Shaping a nanobody for the helical face of an Hpt domain

A helical surface that mixes oily side chains with charged ones poses a double problem: a binder must cover the nonpolar parts without leaving nearby polar groups cut off from both water and hydrogen-bond partners. Here that surface belongs to an Hpt domain-containing protein from Sessilibacter corallicola, and the binder is a nanobody. Nothing is measured in the lab: every structure is computed, and every effect is judged from a prediction of the interface.

Target sequence: MAETKYFDSYALSSLKEILAGDFENLLSAYRKDVCEHFDVILHHLKQDDRSGVLKSVHSLKGSSGNIGALAFSKICENFETSVKDNEDSSIEENSRLFFESKTPLLLEIDSLLETCC

Starting nanobody: QVQLVESGGGLVQAGGSLRLSCAASRSGFLILIMGWYRQAPGKQRELVADITLDGEANYADSVKGRFTIARDNAKNTAYLQMNSLKPEDTAVYYCNALIILRRSSNLWGQGTQVTVSS

Here is the predicted structure of the unmutated complex.
């Protein structure tokens, strides 16, 4: 198993065993979901729509947990909590972690898809 | 408190160039997107160009090929190089920064006039 930052190796192994050939399709769908949610979150931020941000982050947290991206799911949770708590220093730190995670997460997903085959 | 400091506007002949600058008054925080909107008298404010933290630039169709946006993340500063200016580019140009704070995600500059004479 390739070394991963965002995915939990035990969660991945369990899912691959249970899903077998369907895992690649689920992981590909997750990649699309990640891209879409990051775009949606930026859209809601531009509109000053905190409720839309929270709904989208919450959904991404859930799907990340389901696919075994447990470290990224925690990043989503911390960002969601920071926005709910409305604390400037917490928001700044956790938003940095969240938004800086997009590109490395997508690269990690792409790496996992290459090794599935 | 974070403010956007704008510079570089003015009067220029058609075909000329101007370079706008927009700098955050403090550094060390995350600005997700920096860019410019413009508003001509009697018209709606429209996006001119913006650039993400990762360097992905987007342009309005009307300026594509003539304008170039860049940012220096270390200085929280963005630059808009405006070439081949046309009278239609005459507007007030507003710097915008998408930043996450307790009350708002958008920070706006005061605007700078760009006037292109024929």
């Amino acid at each position: 198993m390739a070394e991963t930052k965002y995915f939990d190796s035990y969660a991945l192994s369990s899912l691959k065993e249970i899903l077998a050939g369907d895992f690649e399709n689920l992981l590909s769908a997750y990649r699309k979901d990640v891209c879409e949610h990051f775009d949606v979150i930026l859209h809601h931020l531009k509109q000053d729509d905190r409720s839309g941000v929270l709904k989208s982050v919450h959904s991404l947290k859930g799907s990340s947990g389901n696919i075994g991206a447990l470290a990224f799911s925690k990043i989503c949770e911390n960002f969601e909590t920071s926005v709910k708590d409305n604390e400037d220093s917490s928001i700044e730190e956790n938003s940095r972690l969240f938004f800086e995670s997009k590109t490395p997460l997508l690269l990690e997903i792409d790496s996992l898809l290459e090794t599935c085959c | 408190q974070v403010q956007l400091v704008e510079s570089g506007g003015g009067l220029v002949q058609a075909g000329g160039s101007l370079r706008l600058s927009c700098a955050a008054s403090r550094s060390g925080f995350l600005i997700l997107i920096m860019g410019w909107y413009r508003q001509a008298p009697g018209k709606q404010r429209e996006l001119v160009a913006d650039i993400t933290l990762d360097g992905e630039a987007n342009y309005a169709d009307s300026v594509k090929g003539r304008f170039t946006i860049a940012r220096d993340n270390a200085k929280n500063t963005a630059y808009l190089q405006m070439n081949s200016l046309k009278p239609e580019d005459t507007a007030v140009y507003y710097c915008n920064a998408l930043i996450i704070l307790r009350r708002s995600s958008n920070l706006w500059g005061q605007g700078t006039q760009v006037t292109v004479s024929s």

Residues are numbered sequentially along each chain, without an antibody numbering scheme. All mutations are in the nanobody's binding loops, CDR1 to CDR3. Each variant is built on and compared with the parent, the best design so far.

What does I100→N do in CDR3, where the isoleucine nestles among the target's L45, F79, I91 and F99? Predicted affinity falls, and the variant has no reliable docked structure. Asparagine is close to isoleucine in size, but its amide needs hydrogen bonds that these nonpolar neighbours cannot supply, which probably explains the loss.

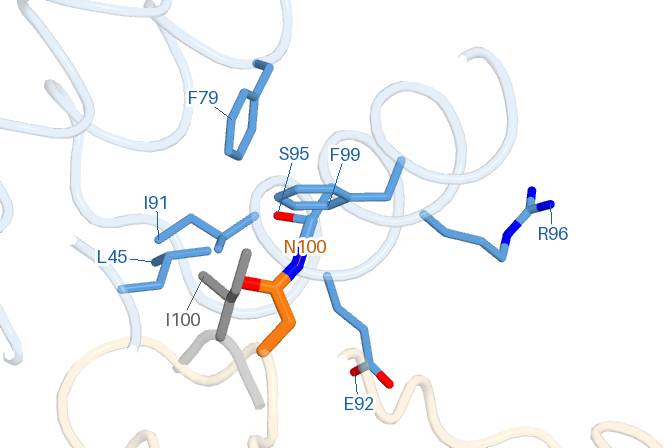
I100→N beside target L45, F79, I91 and F99, with the old side chain gray, the new one orange and target residues blue. In every panel, a dashed line is a polar contact in that particular model; the text counts only contacts that most of the models share.

How does L32→F + L101→Y + S105→H fare? In CDR1, L32 rests against target L42 and F99. In CDR3, L101 hydrogen-bonds through its backbone to target R50, while S105 touches target L45 and makes a backbone hydrogen bond to D48. The variant ranks far worse and cannot be placed with confidence. Each mutation introduces a bulky ring, so crowding is plausible, though none can be blamed individually.

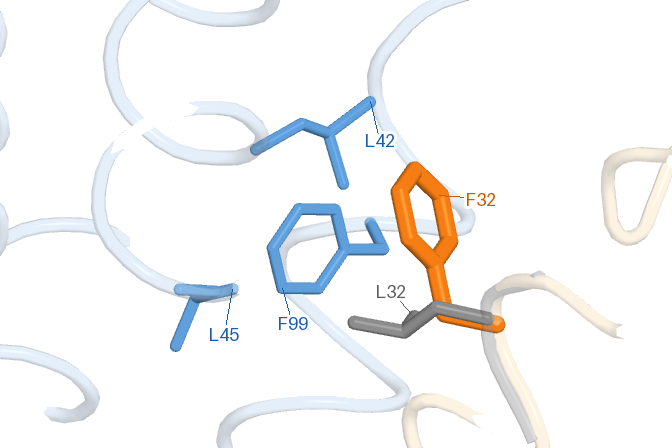
L32→F near target L42, L45 and F99, with the variant laid onto the parent's pose.

What follows from I33→L + L98→Q + S104→G? The binder's I33 in CDR1 contacts target L42, its L98 in CDR3 lies against target L45 and K46, and its S104 hydrogen-bonds to target D48. Predicted affinity decreases, with no dependable binding geometry. Glutamine brings polarity to a nonpolar contact, glycine removes a hydroxyl and leucine changes the branching; any of these could contribute.

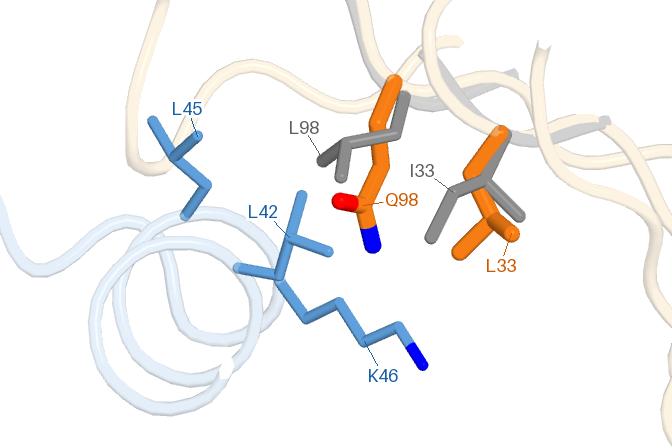
L98→Q and I33→L near target L42, L45 and K46, overlaid on the parent's pose.

Does N106→H matter, given that this CDR3 asparagine hydrogen-bonds to the backbone of target K46? Predicted affinity is essentially unchanged, so the parent stays. Histidine keeps the bond and also leans against K46. Elsewhere, the binder's L30 reaches target F99, its I33 shifts from target L42 to K46, and its D54 trades a hydrogen bond with target T103 for a salt bridge with K102. Either side chain seems able to supply the bond at position 106.

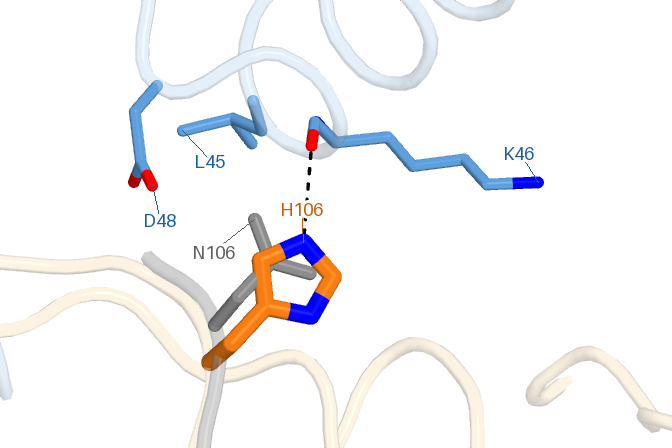
N106→H beside target L45, K46 and D48.

What about L30→S, at a CDR1 leucine that lies along target R96? Predicted affinity is lower, and the placement of the nanobody becomes uncertain. Although arginine ends in a charge, its stalk is hydrocarbon. Leucine can cover that stalk, whereas serine is probably too short and polar.

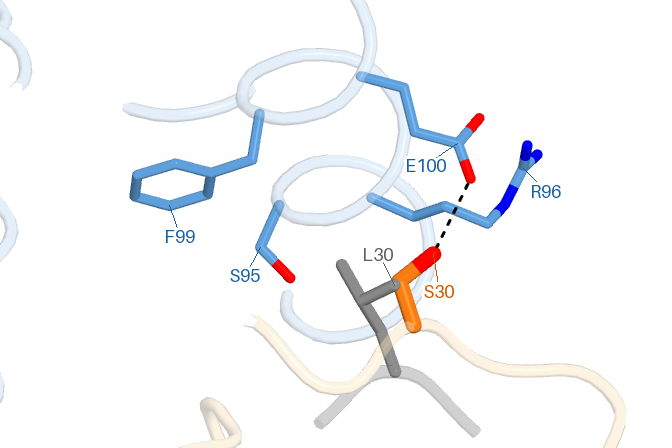
L30→S near target S95, R96, F99 and E100.

How does L30→N + L32→N + D54→P compare with the parent? The leucines contact target R96 and the L42/F99 pair, respectively, and D54 in CDR2 hydrogen-bonds to target T103. This variant ranks worse and yields no trustworthy complex. Making both leucines polar likely weakens CDR1's nonpolar contact, but proline also removes a hydrogen-bonding side chain and constrains CDR2.

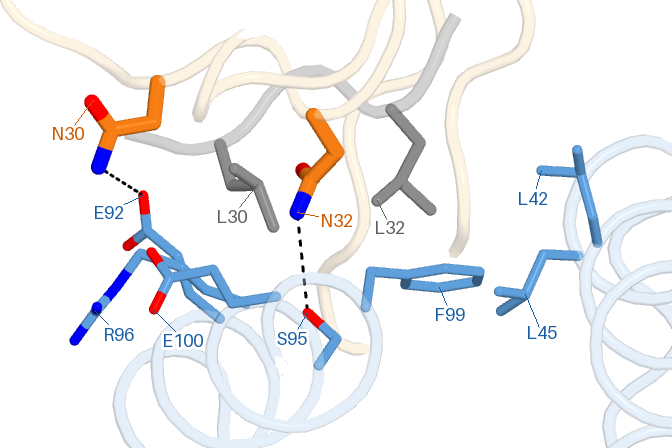
L30→N and L32→N facing target L42, R96 and F99.

What is the effect of L53→N + R102→S? L53 in CDR2 only grazes target E100, while R102 in CDR3 makes backbone hydrogen bonds to target R50 and D88 and lies across N86, E87 and D88. Predicted affinity rises, and this variant becomes the parent. N53 has no consistent contact, but S102 retains the backbone bonds and adds a hydrogen bond to D88. The binder's L30 also gains target F99, while its I33 loses target L42 and its D54 loses T103. A short hydroxyl side chain may suit D88 better than a long, flexible arginine, although the two mutations are not tested separately.

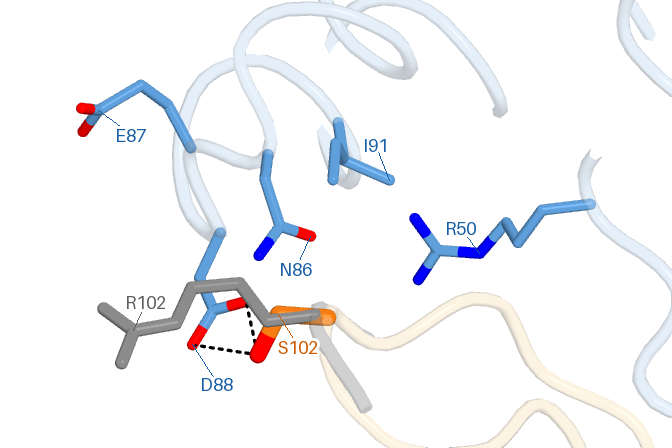
R102→S among target R50, N86, E87 and D88.

Where does L30→F lead, now that the leucine touches both R96 and F99 on the target? Predicted affinity decreases. F30 keeps those neighbours, adds target E92 and S95, and makes a backbone hydrogen bond to E92. However, the binder's R26 loses its salt bridge to E92, its I100 leaves target F79, and a hydrogen bond to target D48 passes from S104 to S105. The ring appears to make its local gains by disturbing the fit elsewhere.

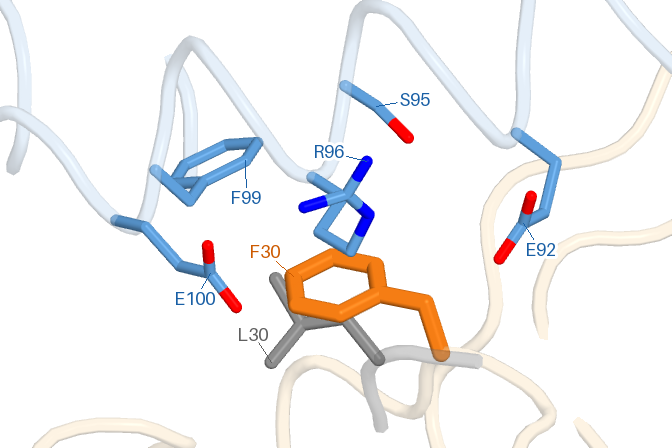
L30→F beside target E92, S95, R96 and F99.

What happens with G28→D + F29→I + S105→N? In this parent, CDR1's G28 has no persistent contact and F29 rests on target E92, while S105 touches target L45 and makes a backbone hydrogen bond to D48. Predicted affinity increases, and all three mutations carry forward. D28 makes a backbone hydrogen bond to target R96, and I29 merely brushes E92 and R96. N105 keeps serine's contacts and adds hydrogen bonds to D48 and the backbone of L45. The amide's longer reach offers a plausible explanation, but the CDR1 mutations may share the credit.

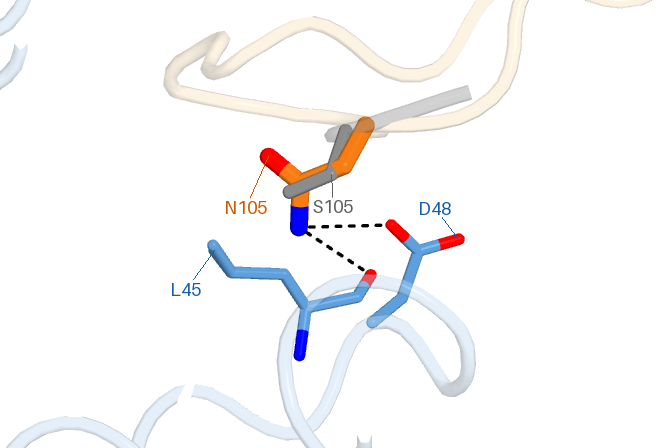
S105→N beside target L45 and D48.

How does the new parent respond to L30→Q + L32→V + S102→G? L30 contacts target R96 and F99, L32 contacts target L42 and F99, and S102 hydrogen-bonds to target R50 and D88. Predicted affinity falls steeply, and no convincing pose emerges. A polar residue at 30, a shorter one at 32 and the missing hydroxyl at 102 may loosen both loops at once.

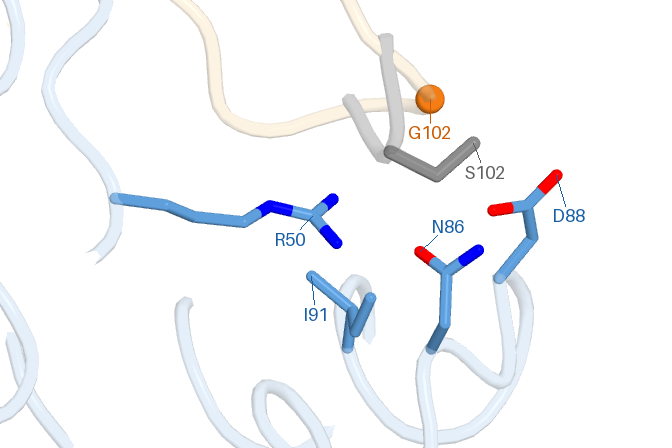
S102→G near target R50, N86, D88 and I91.

And L32→K + N105→P, where the leucine sits against target L42 and F99 and the asparagine hydrogen-bonds to target L45 and D48? The variant ranks much worse, with its position on the target unresolved. Lysine brings a charge to a nonpolar patch, and proline lacks both the side-chain amide and a backbone NH. Either change could be costly.

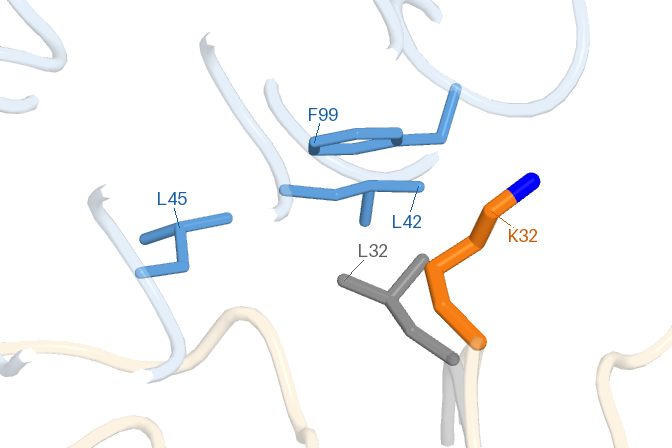
L32→K near target L42, L45 and F99.

Does I29→L make a difference, with the isoleucine only skimming target E92 and R96? It ranks about level with the parent, which is retained. L29 settles against E92, but the fuller contact brings no evident benefit. This position seems indifferent to the choice between these two isomers.

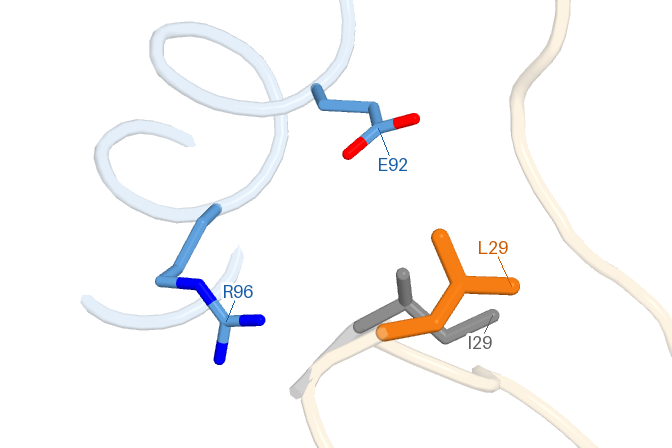
I29→L beside target E92 and R96.

What comes of I100→V, with the isoleucine now surrounded by target L45, F79, I91, S95 and F99? Predicted affinity is higher, making this the new parent. Valine gives up F99 but keeps the other neighbours. Unlike the earlier asparagine, it preserves a branched, nonpolar side chain, and being one carbon shorter than isoleucine may let it sit more comfortably. The contacts alone do not explain the gain.

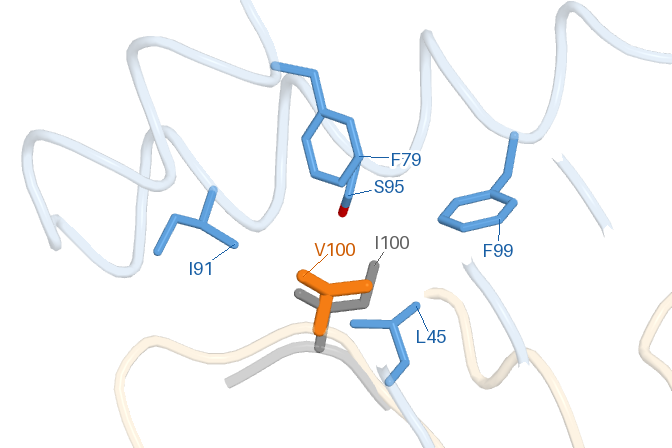
I100→V among target L45, F79, I91, S95 and F99.

How does L30→F perform in this background, where the leucine touches only target R96? The variant ranks worse. F30 spreads across target S95, R96, F99 and E100, with no accompanying loss elsewhere, so the contacts give no clear cause. Two different parents now favor leucine over phenylalanine, suggesting that shape matters more here than the area covered.

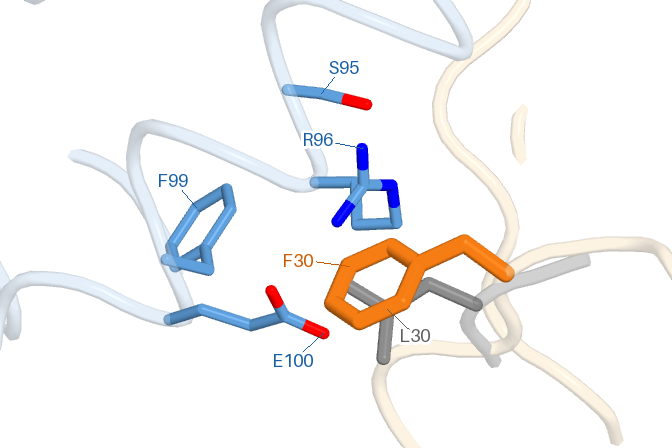
L30→F near target S95, R96, F99 and E100.

What does L30→Y + N105→G do, given that L30 lies on target R96 and N105 hydrogen-bonds to target L45 and D48? Predicted affinity decreases sharply. Y30 touches R96 and F99 and makes a backbone hydrogen bond to E92, all on the target, while G105 holds no steady contact. The binder's I33 gains target L42 and K46, and its D50 forms a salt bridge with K46, but its R26 loses the salt bridge to E92 and its D28 loses the bond to R96. A ring displacing CDR1 and the loss of N105's bonds probably both contribute.

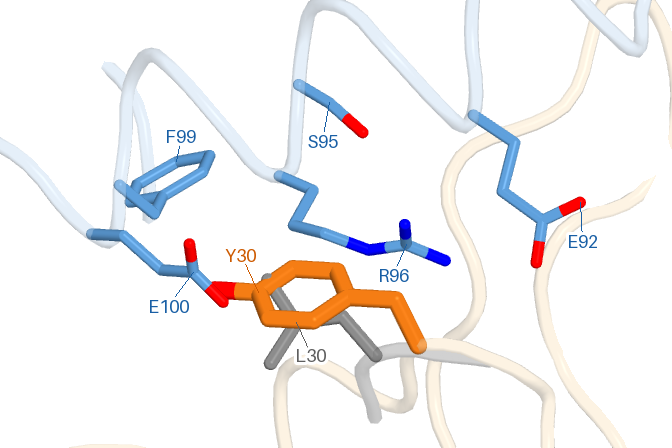
L30→Y near target E92, R96 and F99.

What is the result of V100→R + S104→P + N106→D? V100 sits among target L45, F79, I91 and S95, S104 hydrogen-bonds to target D48, and N106 to the backbone of target K46. Predicted affinity is far lower, and no credible complex forms in the prediction. Arginine puts a long, charged side chain into a largely nonpolar pocket, proline removes a hydroxyl, and aspartate brings negative charge near D48. Their separate effects cannot be distinguished.

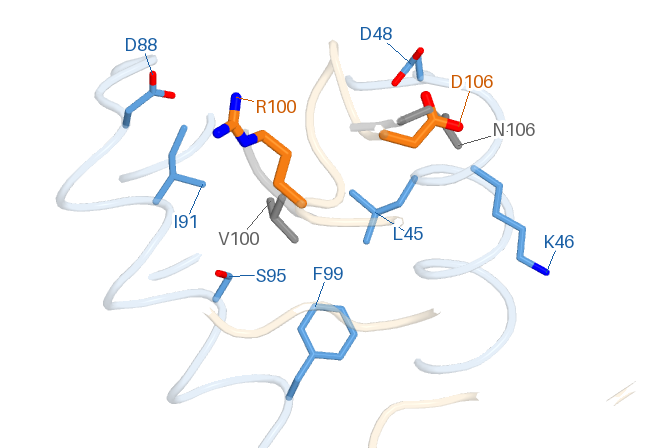
V100→R and N106→D near target L45, K46, D48 and I91, superimposed on the parent's pose.

The best design overall carries G28→D + F29→I + L53→N + I100→V + R102→S + S105→N. It ranks far better than the starting nanobody, and its interface is predicted with confidence.

Final nanobody: QVQLVESGGGLVQAGGSLRLSCAASRSDILILIMGWYRQAPGKQRELVADITNDGEANYADSVKGRFTIARDNAKNTAYLQMNSLKPEDTAVYYCNALIVLSRSNNLWGQGTQVTVSS

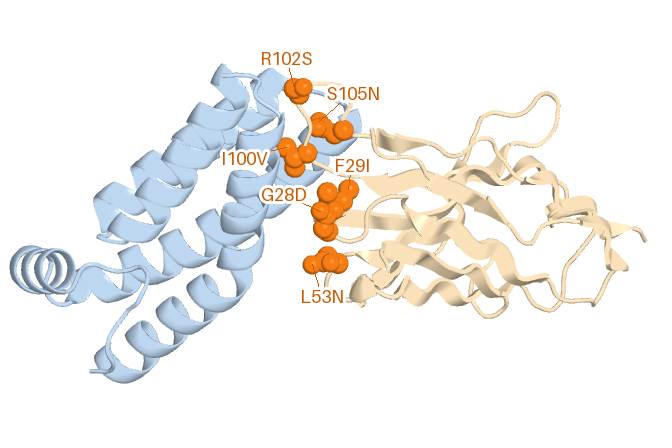
The final complex, with the target pale blue, the binder pale orange and side chains that differ from the start as orange spheres.

For this target, the predictions favor a compact nonpolar core bordered by hydrogen bonds. Binder position 100 does best with valine against target L45, F79 and I91, and position 30 with leucine along target R96. The binder's L32, on target L42 and F99, and its L98, on target L45 and K46, complete the core, though both are changed only in combinations.

At the border, the favored design has small polar side chains: S102 for target D88, S104 and N105 for target D48, and N106 for the backbone of target K46, where histidine serves about as well. In CDR1, R26 pairs with target E92, D28 makes a backbone bond to target R96, and position 29 accepts isoleucine or leucine. The predictions argue against polar or charged residues in the core, against aromatic rings at position 30 and, less certainly, against glycine or proline in place of CDR3's hydrogen-bonding residues. Touching more of the target does not by itself raise predicted affinity.